# Editing a nanobody against a TIGR01244 family sulfur transferase

Target, a TIGR01244 family sulfur transferase from Alteromonadaceae (possibly one domain): MSIVNLNDHFSVSGELNKQQLSELIENGLTMLINVRPDNETDQQKTSREWKLLCDSLGVSYQHIPVNSGCYAKQQIALFKQVLEQQNGLVHCFCRSGTRAAHLWALSQKEQSSFQQLQRICSSKGYDLSAIKDYFAD

Starting nanobody (VHH): QVQLQESGGGLVQAGGSLRLSCAASGTGNTSTLMGWYRQAPGKEREFVATITSRGNANYADSVKGRFTISRDNAKNTVYLQMNSLKPEDTAVYYCAVHLLDEGLPVYWGQGTQVTVSS

In silico complex, binder last:
Amino acid sequence: MSIVNLNDHFSVSGELNKQQLSELIENGLTMLINVRPDNETDQQKTSREWKLLCDSLGVSYQHIPVNSGCYAKQQIALFKQVLEQQNGLVHCFCRSGTRAAHLWALSQKEQSSFQQLQRICSSKGYDLSAIKDYFAD
Amino acid sequence: QVQLQESGGGLVQAGGSLRLSCAASGTGNTSTLMGWYRQAPGKEREFVATITSRGNANYADSVKGRFTISRDNAKNTVYLQMNSLKPEDTAVYYCAVHLLDEGLPVYWGQGTQVTVSS
């Protein structure tokens, strides 16, 4: 899966390979967010392995495991807090990038309408229809 | 073969400054992430700062505002300017170079001692 920029400071993808991680680092990556639960597939790098790799590279790392469509208020709040602490590039991945795009949009709820966020994400291949009800409140 | 030579460590009183240098050789034409890590006695090695060849720098929270990383790409050398030093900055400081390719290999220097006296 390719790396998709949702704005100048935030990107999403499926699970990264080392080439993609190198590219992100060269472009100023400061924070990697993994929203993929461990053990979704047999050969998946675990969160612990990701943390060890990020530590060795001087990249901050956060694991916020979520299942598709199941985004709790505390997970959204942590995601928003992590984004607000960074001045550089932040990247978030899961299996395909969809959960990452969903959490990003939910974290932007106070700054942007659902329609604006859907326009941004859908133009980049990520549909937000499944999270529309989160914006009703 | 990638080789790293650190210099600039020593003894300094709290509030003082030191500048570390690390020259890298054997990196070829591959883009690099250069940086500094430190290890105090009885503790794990911890991240201090990194910088890409494009100048994108990242810092540990404990050193932000006090330490500045920089690099000279022509000399393939990374520097760490350490200001407002505190006794808790006492550690062996290691230079590290990651090759930013598909393998992401890392190479370490031998380390240089920084001691900050109260």

All structures and binding effects described here were computed, not measured. Residues are numbered sequentially along each chain, without an antibody numbering scheme.

The target site comprised two helical stretches, K18–N27 and L53–L57, and the loops following them. Binder L33, T52, L100 and L104 covered a nonpolar patch formed by target L21, I25 and L57. Around it, binder S31 and R54 hydrogen-bonded to target E26 and N27, respectively, while the binder's framework residues Y37 and F47 met target S56 and G58. Each trial edited the best design so far, called the parent.

## 1. R54K/H98Y/L104V

R54K/H98Y/L104V gave a far poorer predicted binder and was discarded. In the parent, binder R54 hydrogen-bonded to target N27 and binder H98 to the backbone of target S56, while binder L104 lay against target K18, L21 and L57. The variant could not be placed reliably, and no single edit could be blamed.

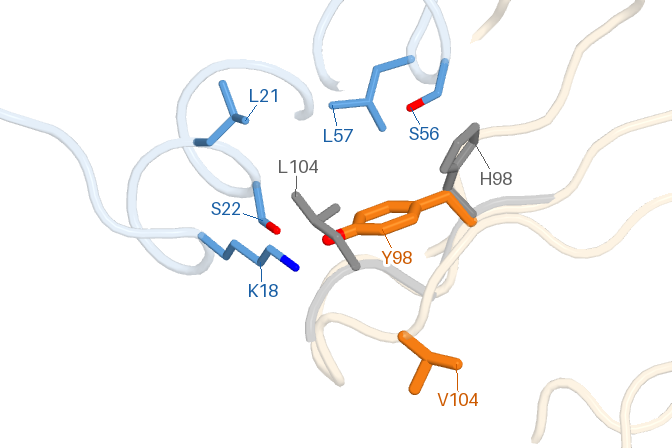
L104V and H98Y overlaid on the parent's pose near target L21, S56 and L57, with old side chains gray, new ones orange and target residues blue. The close-ups each come from a single predicted structure, whose polar contacts are dashed; a bond that most other predictions lack is treated as absent in the text.

## 2. L33T

L33T, in CDR1, left predicted binding about the same and was not kept. Leucine had touched target I25 and L57; threonine gave up I25 but added a hydrogen bond to the L57 backbone. Binder F47 and T50 gained contacts with target D55, while binder S31 and Y37 lost hydrogen bonds, so gains and losses may have cancelled.

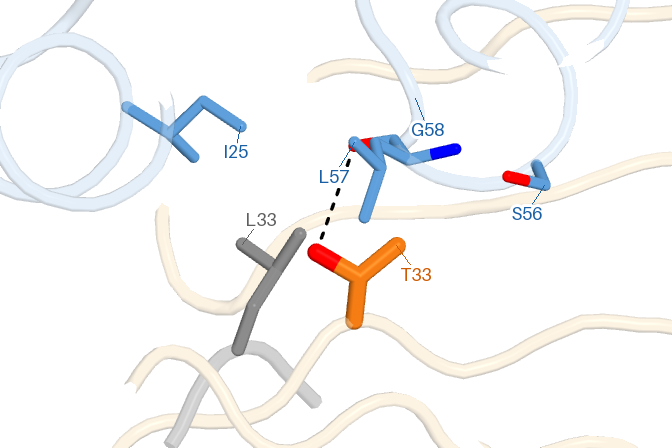
L33T beside target I25 and L57.

## 3. S31T/L33T/T50N

With S31T/L33T/T50N, the design was a much poorer predicted binder and was dropped. Binder S31 had hydrogen-bonded to target E26, and binder T50 had grazed target L57 and G58. No dependable pose emerged. Since L33T alone was tolerated, the other edits or the combination were probably responsible.

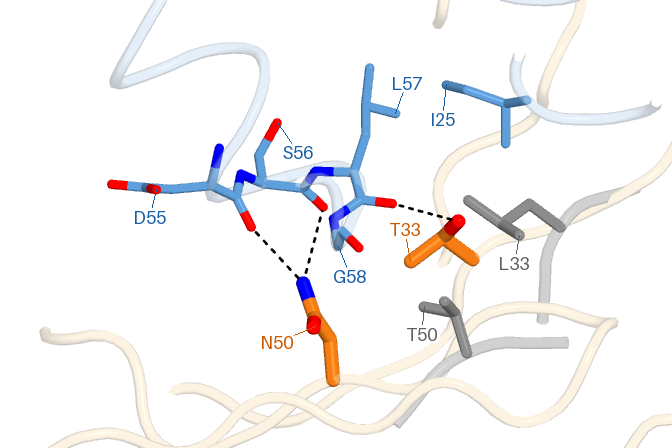
L33T and T50N near target I25, L57 and G58.

## 4. L104R

L104R, in CDR3, produced a far poorer predicted binder, so the parent stood. Leucine had rested on target K18, L21 and L57, whereas the variant had no convincing placement. Arginine plausibly suited this spot badly, bringing positive charge to two leucines and a lysine.

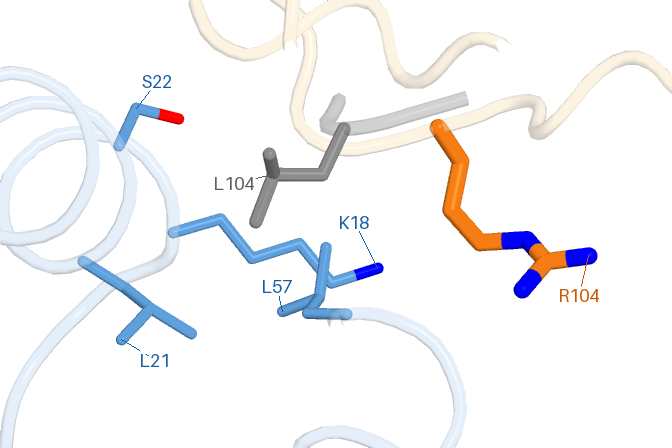
L104R overlaid on the parent's pose, with target K18, L21 and L57.

## 5. S53K/N58Y

The CDR2 pair S53K/N58Y made a much poorer predicted binder and was set aside. Binder S53 had only brushed target E26, while binder N58 had met target T30 and hydrogen-bonded to the backbone of target G58. Either larger side chain might have crowded the interface, but the new pose was too uncertain to tell.

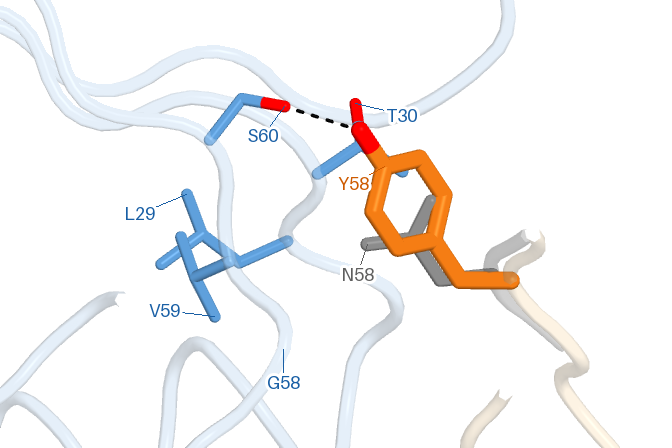
N58Y near target T30, G58 and V59.

## 6. T52R/N58H

T52R/N58H, also in CDR2, was rejected as a far poorer predicted binder. Its position on the target was unresolved. Binder T52 had sat against target I25, where a long, charged arginine may fit badly, although histidine could also have disturbed the contacts of binder N58.

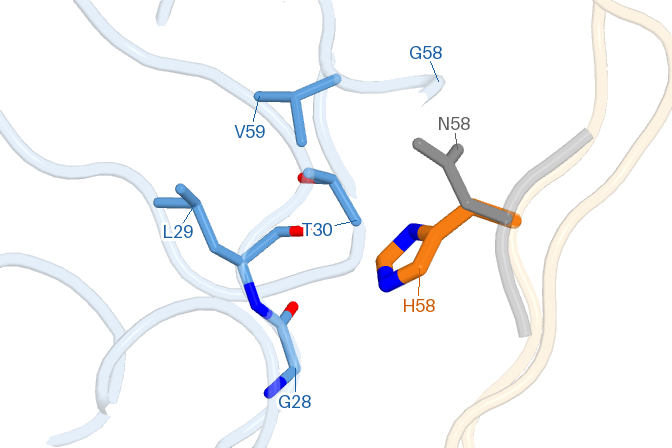
N58H overlaid on the parent's pose, with target T30 and G58.

## 7. G103S

G103S yielded a better predicted binder and became the parent. Glycine and serine both made only marginal contact with target K18, so the contacts did not explain the gain. Serine permits fewer backbone conformations and may have steadied CDR3.

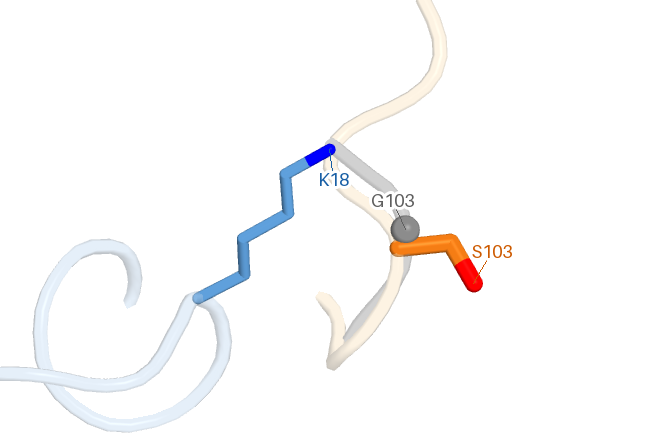
G103S beside target K18.

## 8. S31K/L100G/D101E

S31K/L100G/D101E resulted in a much poorer predicted binder and was not retained. Binder L100 had covered target S22, I25 and E26, flanked by hydrogen bonds from binder S31 to target E26 and from the binder's D101 backbone to target S22. The variant lacked a reliable pose. Removing the leucine side chain was a plausible cause, though not tested alone.

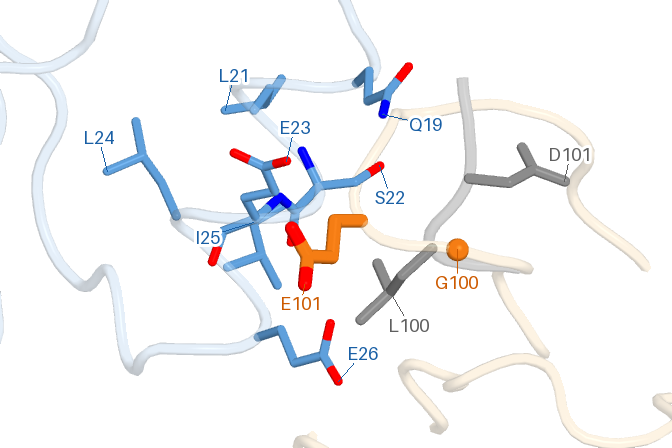
D101E and L100G near target S22, I25 and E26.

## 9. L100F/S103G/L104F

After L100F/S103G/L104F, the design was a far poorer predicted binder, and the parent remained. Binder F100 kept leucine's partners, but binder F104 traded target K18 and L21 for S22, and binder D101 lost its backbone hydrogen bond to target S22. The rings may have shifted CDR3, and S103G also undid the earlier gain.

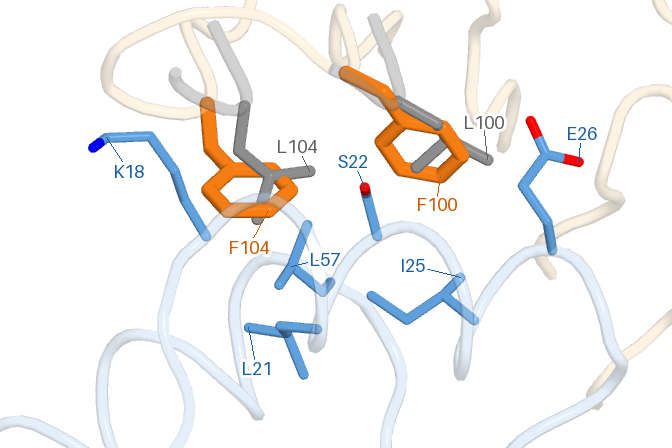
L104F and L100F with target L21, S22, I25 and L57.

## 10. N56Y

N56Y, in CDR2, made a better predicted binder and was carried forward. Asparagine had rested against target G28, whereas tyrosine also reached target E26 and N27. Its broad ring probably covered the end of the helix more fully.

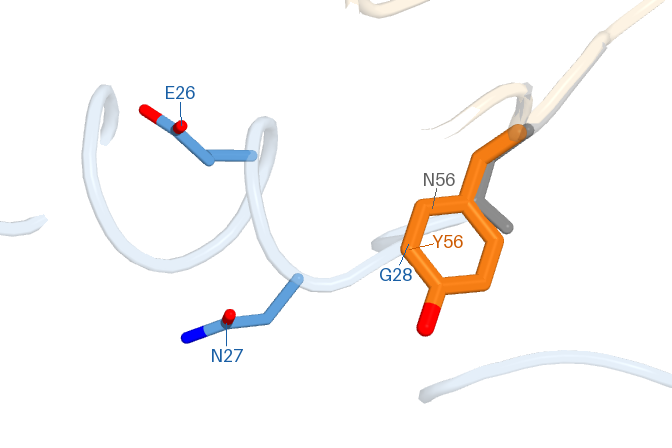
N56Y beside target E26, N27 and G28.

## 11. T50I

T50I, in CDR2, gave a poorer predicted binder and was dropped. Threonine had skimmed target L57 and G58, and isoleucine pressed more closely on G58. Binder S31 gained packing against target E26, and binder N58 regained a hydrogen bond to the target G58 backbone that had lapsed in the parent. These added contacts did not explain the decline.

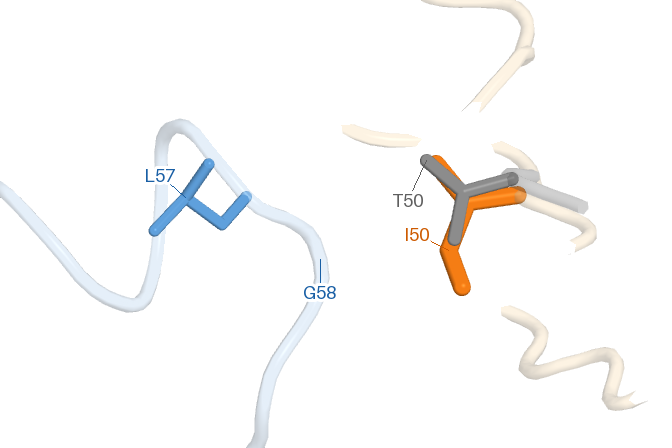
T50I near target L57 and G58.

## 12. R54K/N58L

R54K/N58L became the parent as a better predicted binder. Binder K54 preserved arginine's hydrogen bond to target N27. Binder N58 had by then only grazed target L29, T30 and G58, whereas leucine settled against target T30 and V59. This nonpolar packing may have helped, but neither edit was tested alone.

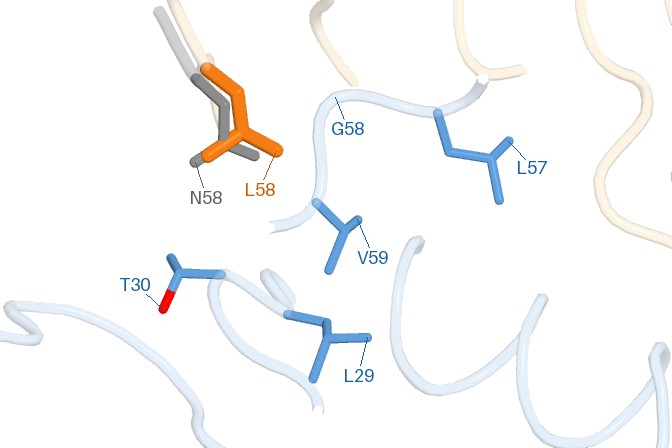
N58L near target T30, G58 and V59.

## 13. L33G/Y56F/D101G

L33G/Y56F/D101G led to a far poorer predicted binder and was discarded. Binder L33 had contacted target I25 and L57, binder Y56 had covered target N27 and G28, and the binder's D101 backbone had hydrogen-bonded to target S22. No trustworthy pose remained. The glycines may have removed packing and loosened the loops, though loss of the tyrosine hydroxyl could also have mattered.

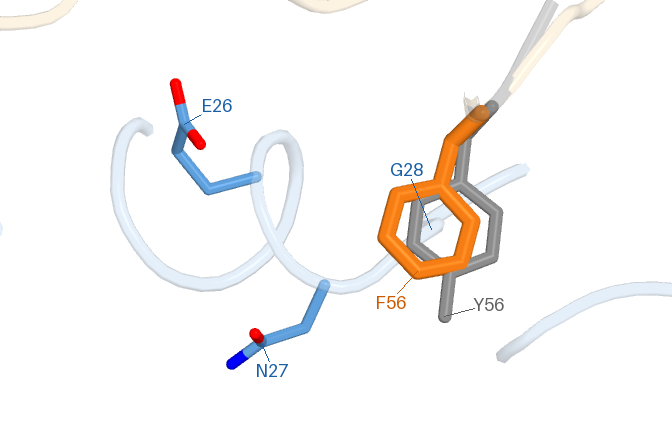
Y56F beside target E26, N27 and G28.

## 14. E102W

E102W, in CDR3, was neither a better nor a poorer predicted binder and was not adopted. Glutamate had lain against target Q19 and hydrogen-bonded to it through its own backbone; tryptophan scarcely reached target K18 and Q19. The lost contacts therefore seemed to contribute little.

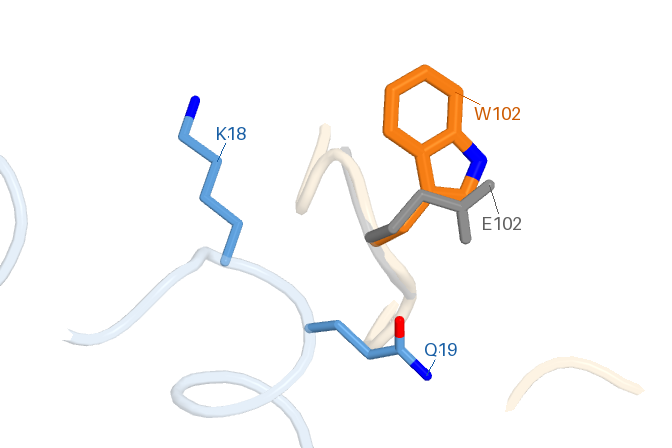
E102W near target K18 and Q19.

## 15. T50I/L104P

T50I/L104P was a much poorer predicted binder, leaving the parent in place. The complex could not be modelled with confidence. T50I had already been unfavorable alone, and proline probably compounded this by bending CDR3 or forfeiting leucine's packing against target K18, L21 and L57.

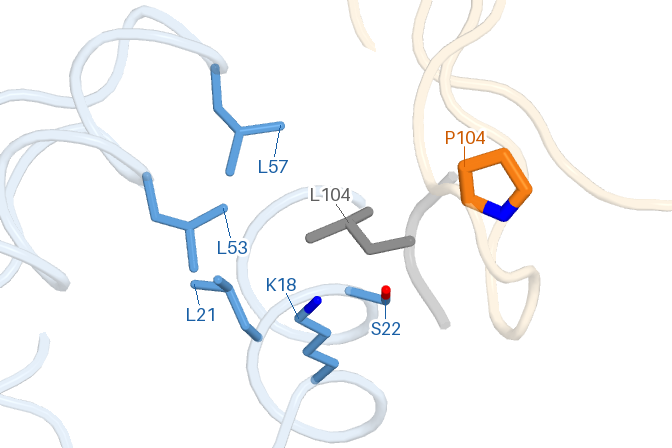
L104P overlaid on the parent's pose, with target K18, L21 and L57.

## 16. T30R/H98F/P105L

T30R/H98F/P105L produced a better predicted binder, and all three edits were kept. Binder positions 30 and 105 had no persistent target contact before or after. Binder F98, like histidine, lay against target L57, which binder L33 ceased to contact. A nonpolar ring may have suited that leucine better, but indirect effects of the other edits could not be excluded.

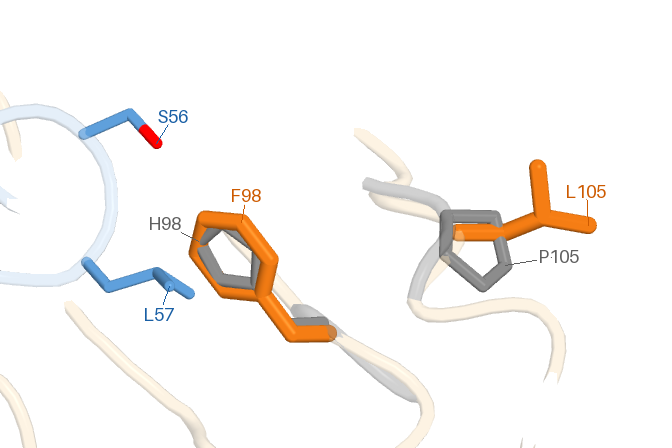
H98F and P105L, with target S56 and L57.

## 17. L58K/E102R

With L58K/E102R, the design was a poorer predicted binder and was set aside. Binder K58 exchanged leucine's contacts with target T30 and V59 for packing against target G58 and a hydrogen bond to target S60. Binder R102 kept the backbone hydrogen bond to target Q19 and added packing there. The lost leucine contacts may have outweighed these gains, although the edits were not separated.

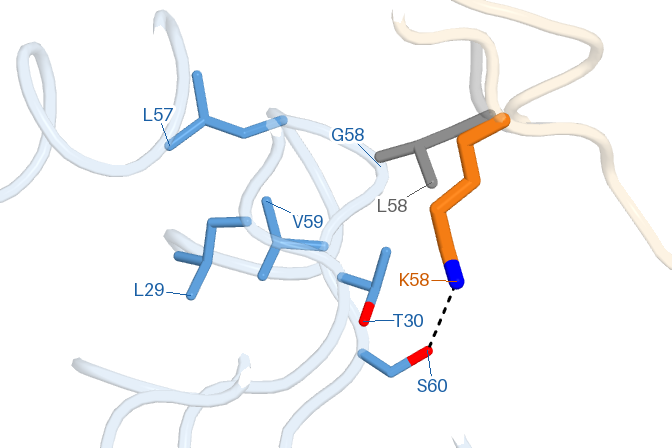
L58K near target T30, G58, V59 and S60.

## 18. T50W

T50W gave a far poorer predicted binder and was rejected. Threonine had hardly reached target L57; tryptophan hydrogen-bonded to that residue's backbone and met target I25. Binder T52 gained contact with target E26, but binder L58 lost target V59. As with isoleucine, extra bulk here may have disturbed the surrounding fit.

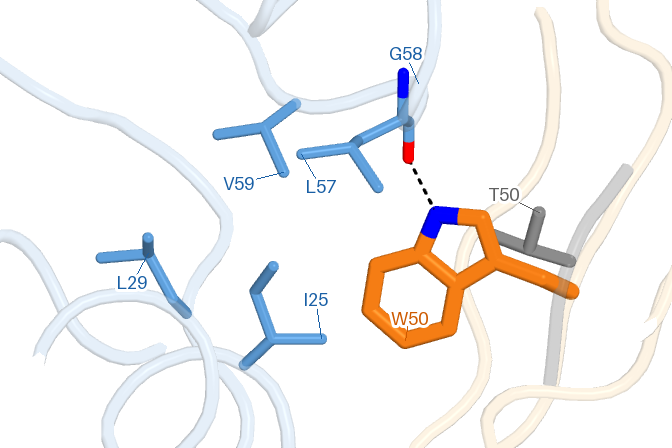
T50W near target I25, L57 and V59.

## Final design

The best design carried T30R/R54K/N56Y/N58L/H98F/G103S/P105L. It was a far better predicted binder than the starting nanobody, with a confidently modelled interface.

Final sequence: QVQLQESGGGLVQAGGSLRLSCAASGTGNRSTLMGWYRQAPGKEREFVATITSKGYALYADSVKGRFTISRDNAKNTVYLQMNSLKPEDTAVYYCAVFLLDESLLVYWGQGTQVTVSS

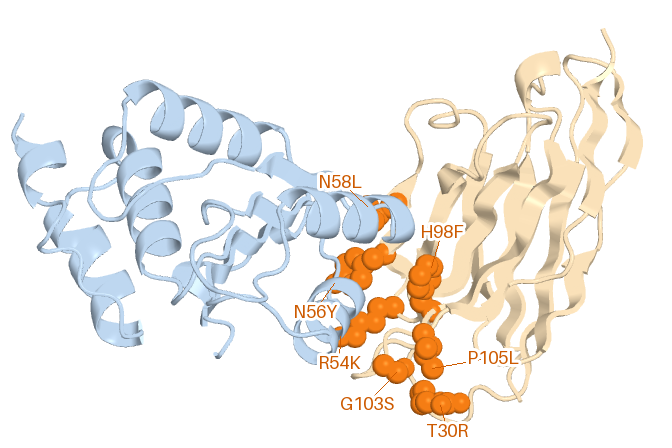
The final complex, with the target pale blue, the binder pale orange and side chains that differ from the start as orange spheres.

## What the target wants from a binder

The predictions favored nonpolar cover over target L21, I25 and L57, supplied by binder L33, F98, L100 and L104 alongside T52. Every design that replaced binder L104 fared far worse, though only arginine was tried alone. In CDR2, the favored residues were tyrosine at 56, over target N27 and G28, and leucine at 58, against target T30 and V59, introduced together with K54. Serine was preferred to glycine at binder position 103. Hydrogen bonds persisted from binder S31, Y37, K54 and the D101 backbone to target E26, S56, N27 and S22, respectively.

The predictions disfavored positive charge at binder position 104 and larger side chains at position 50, even when these added contacts. Combined edits argued more tentatively against glycine at binder positions 33, 100 and 101, and against aromatic side chains or lysine at 58.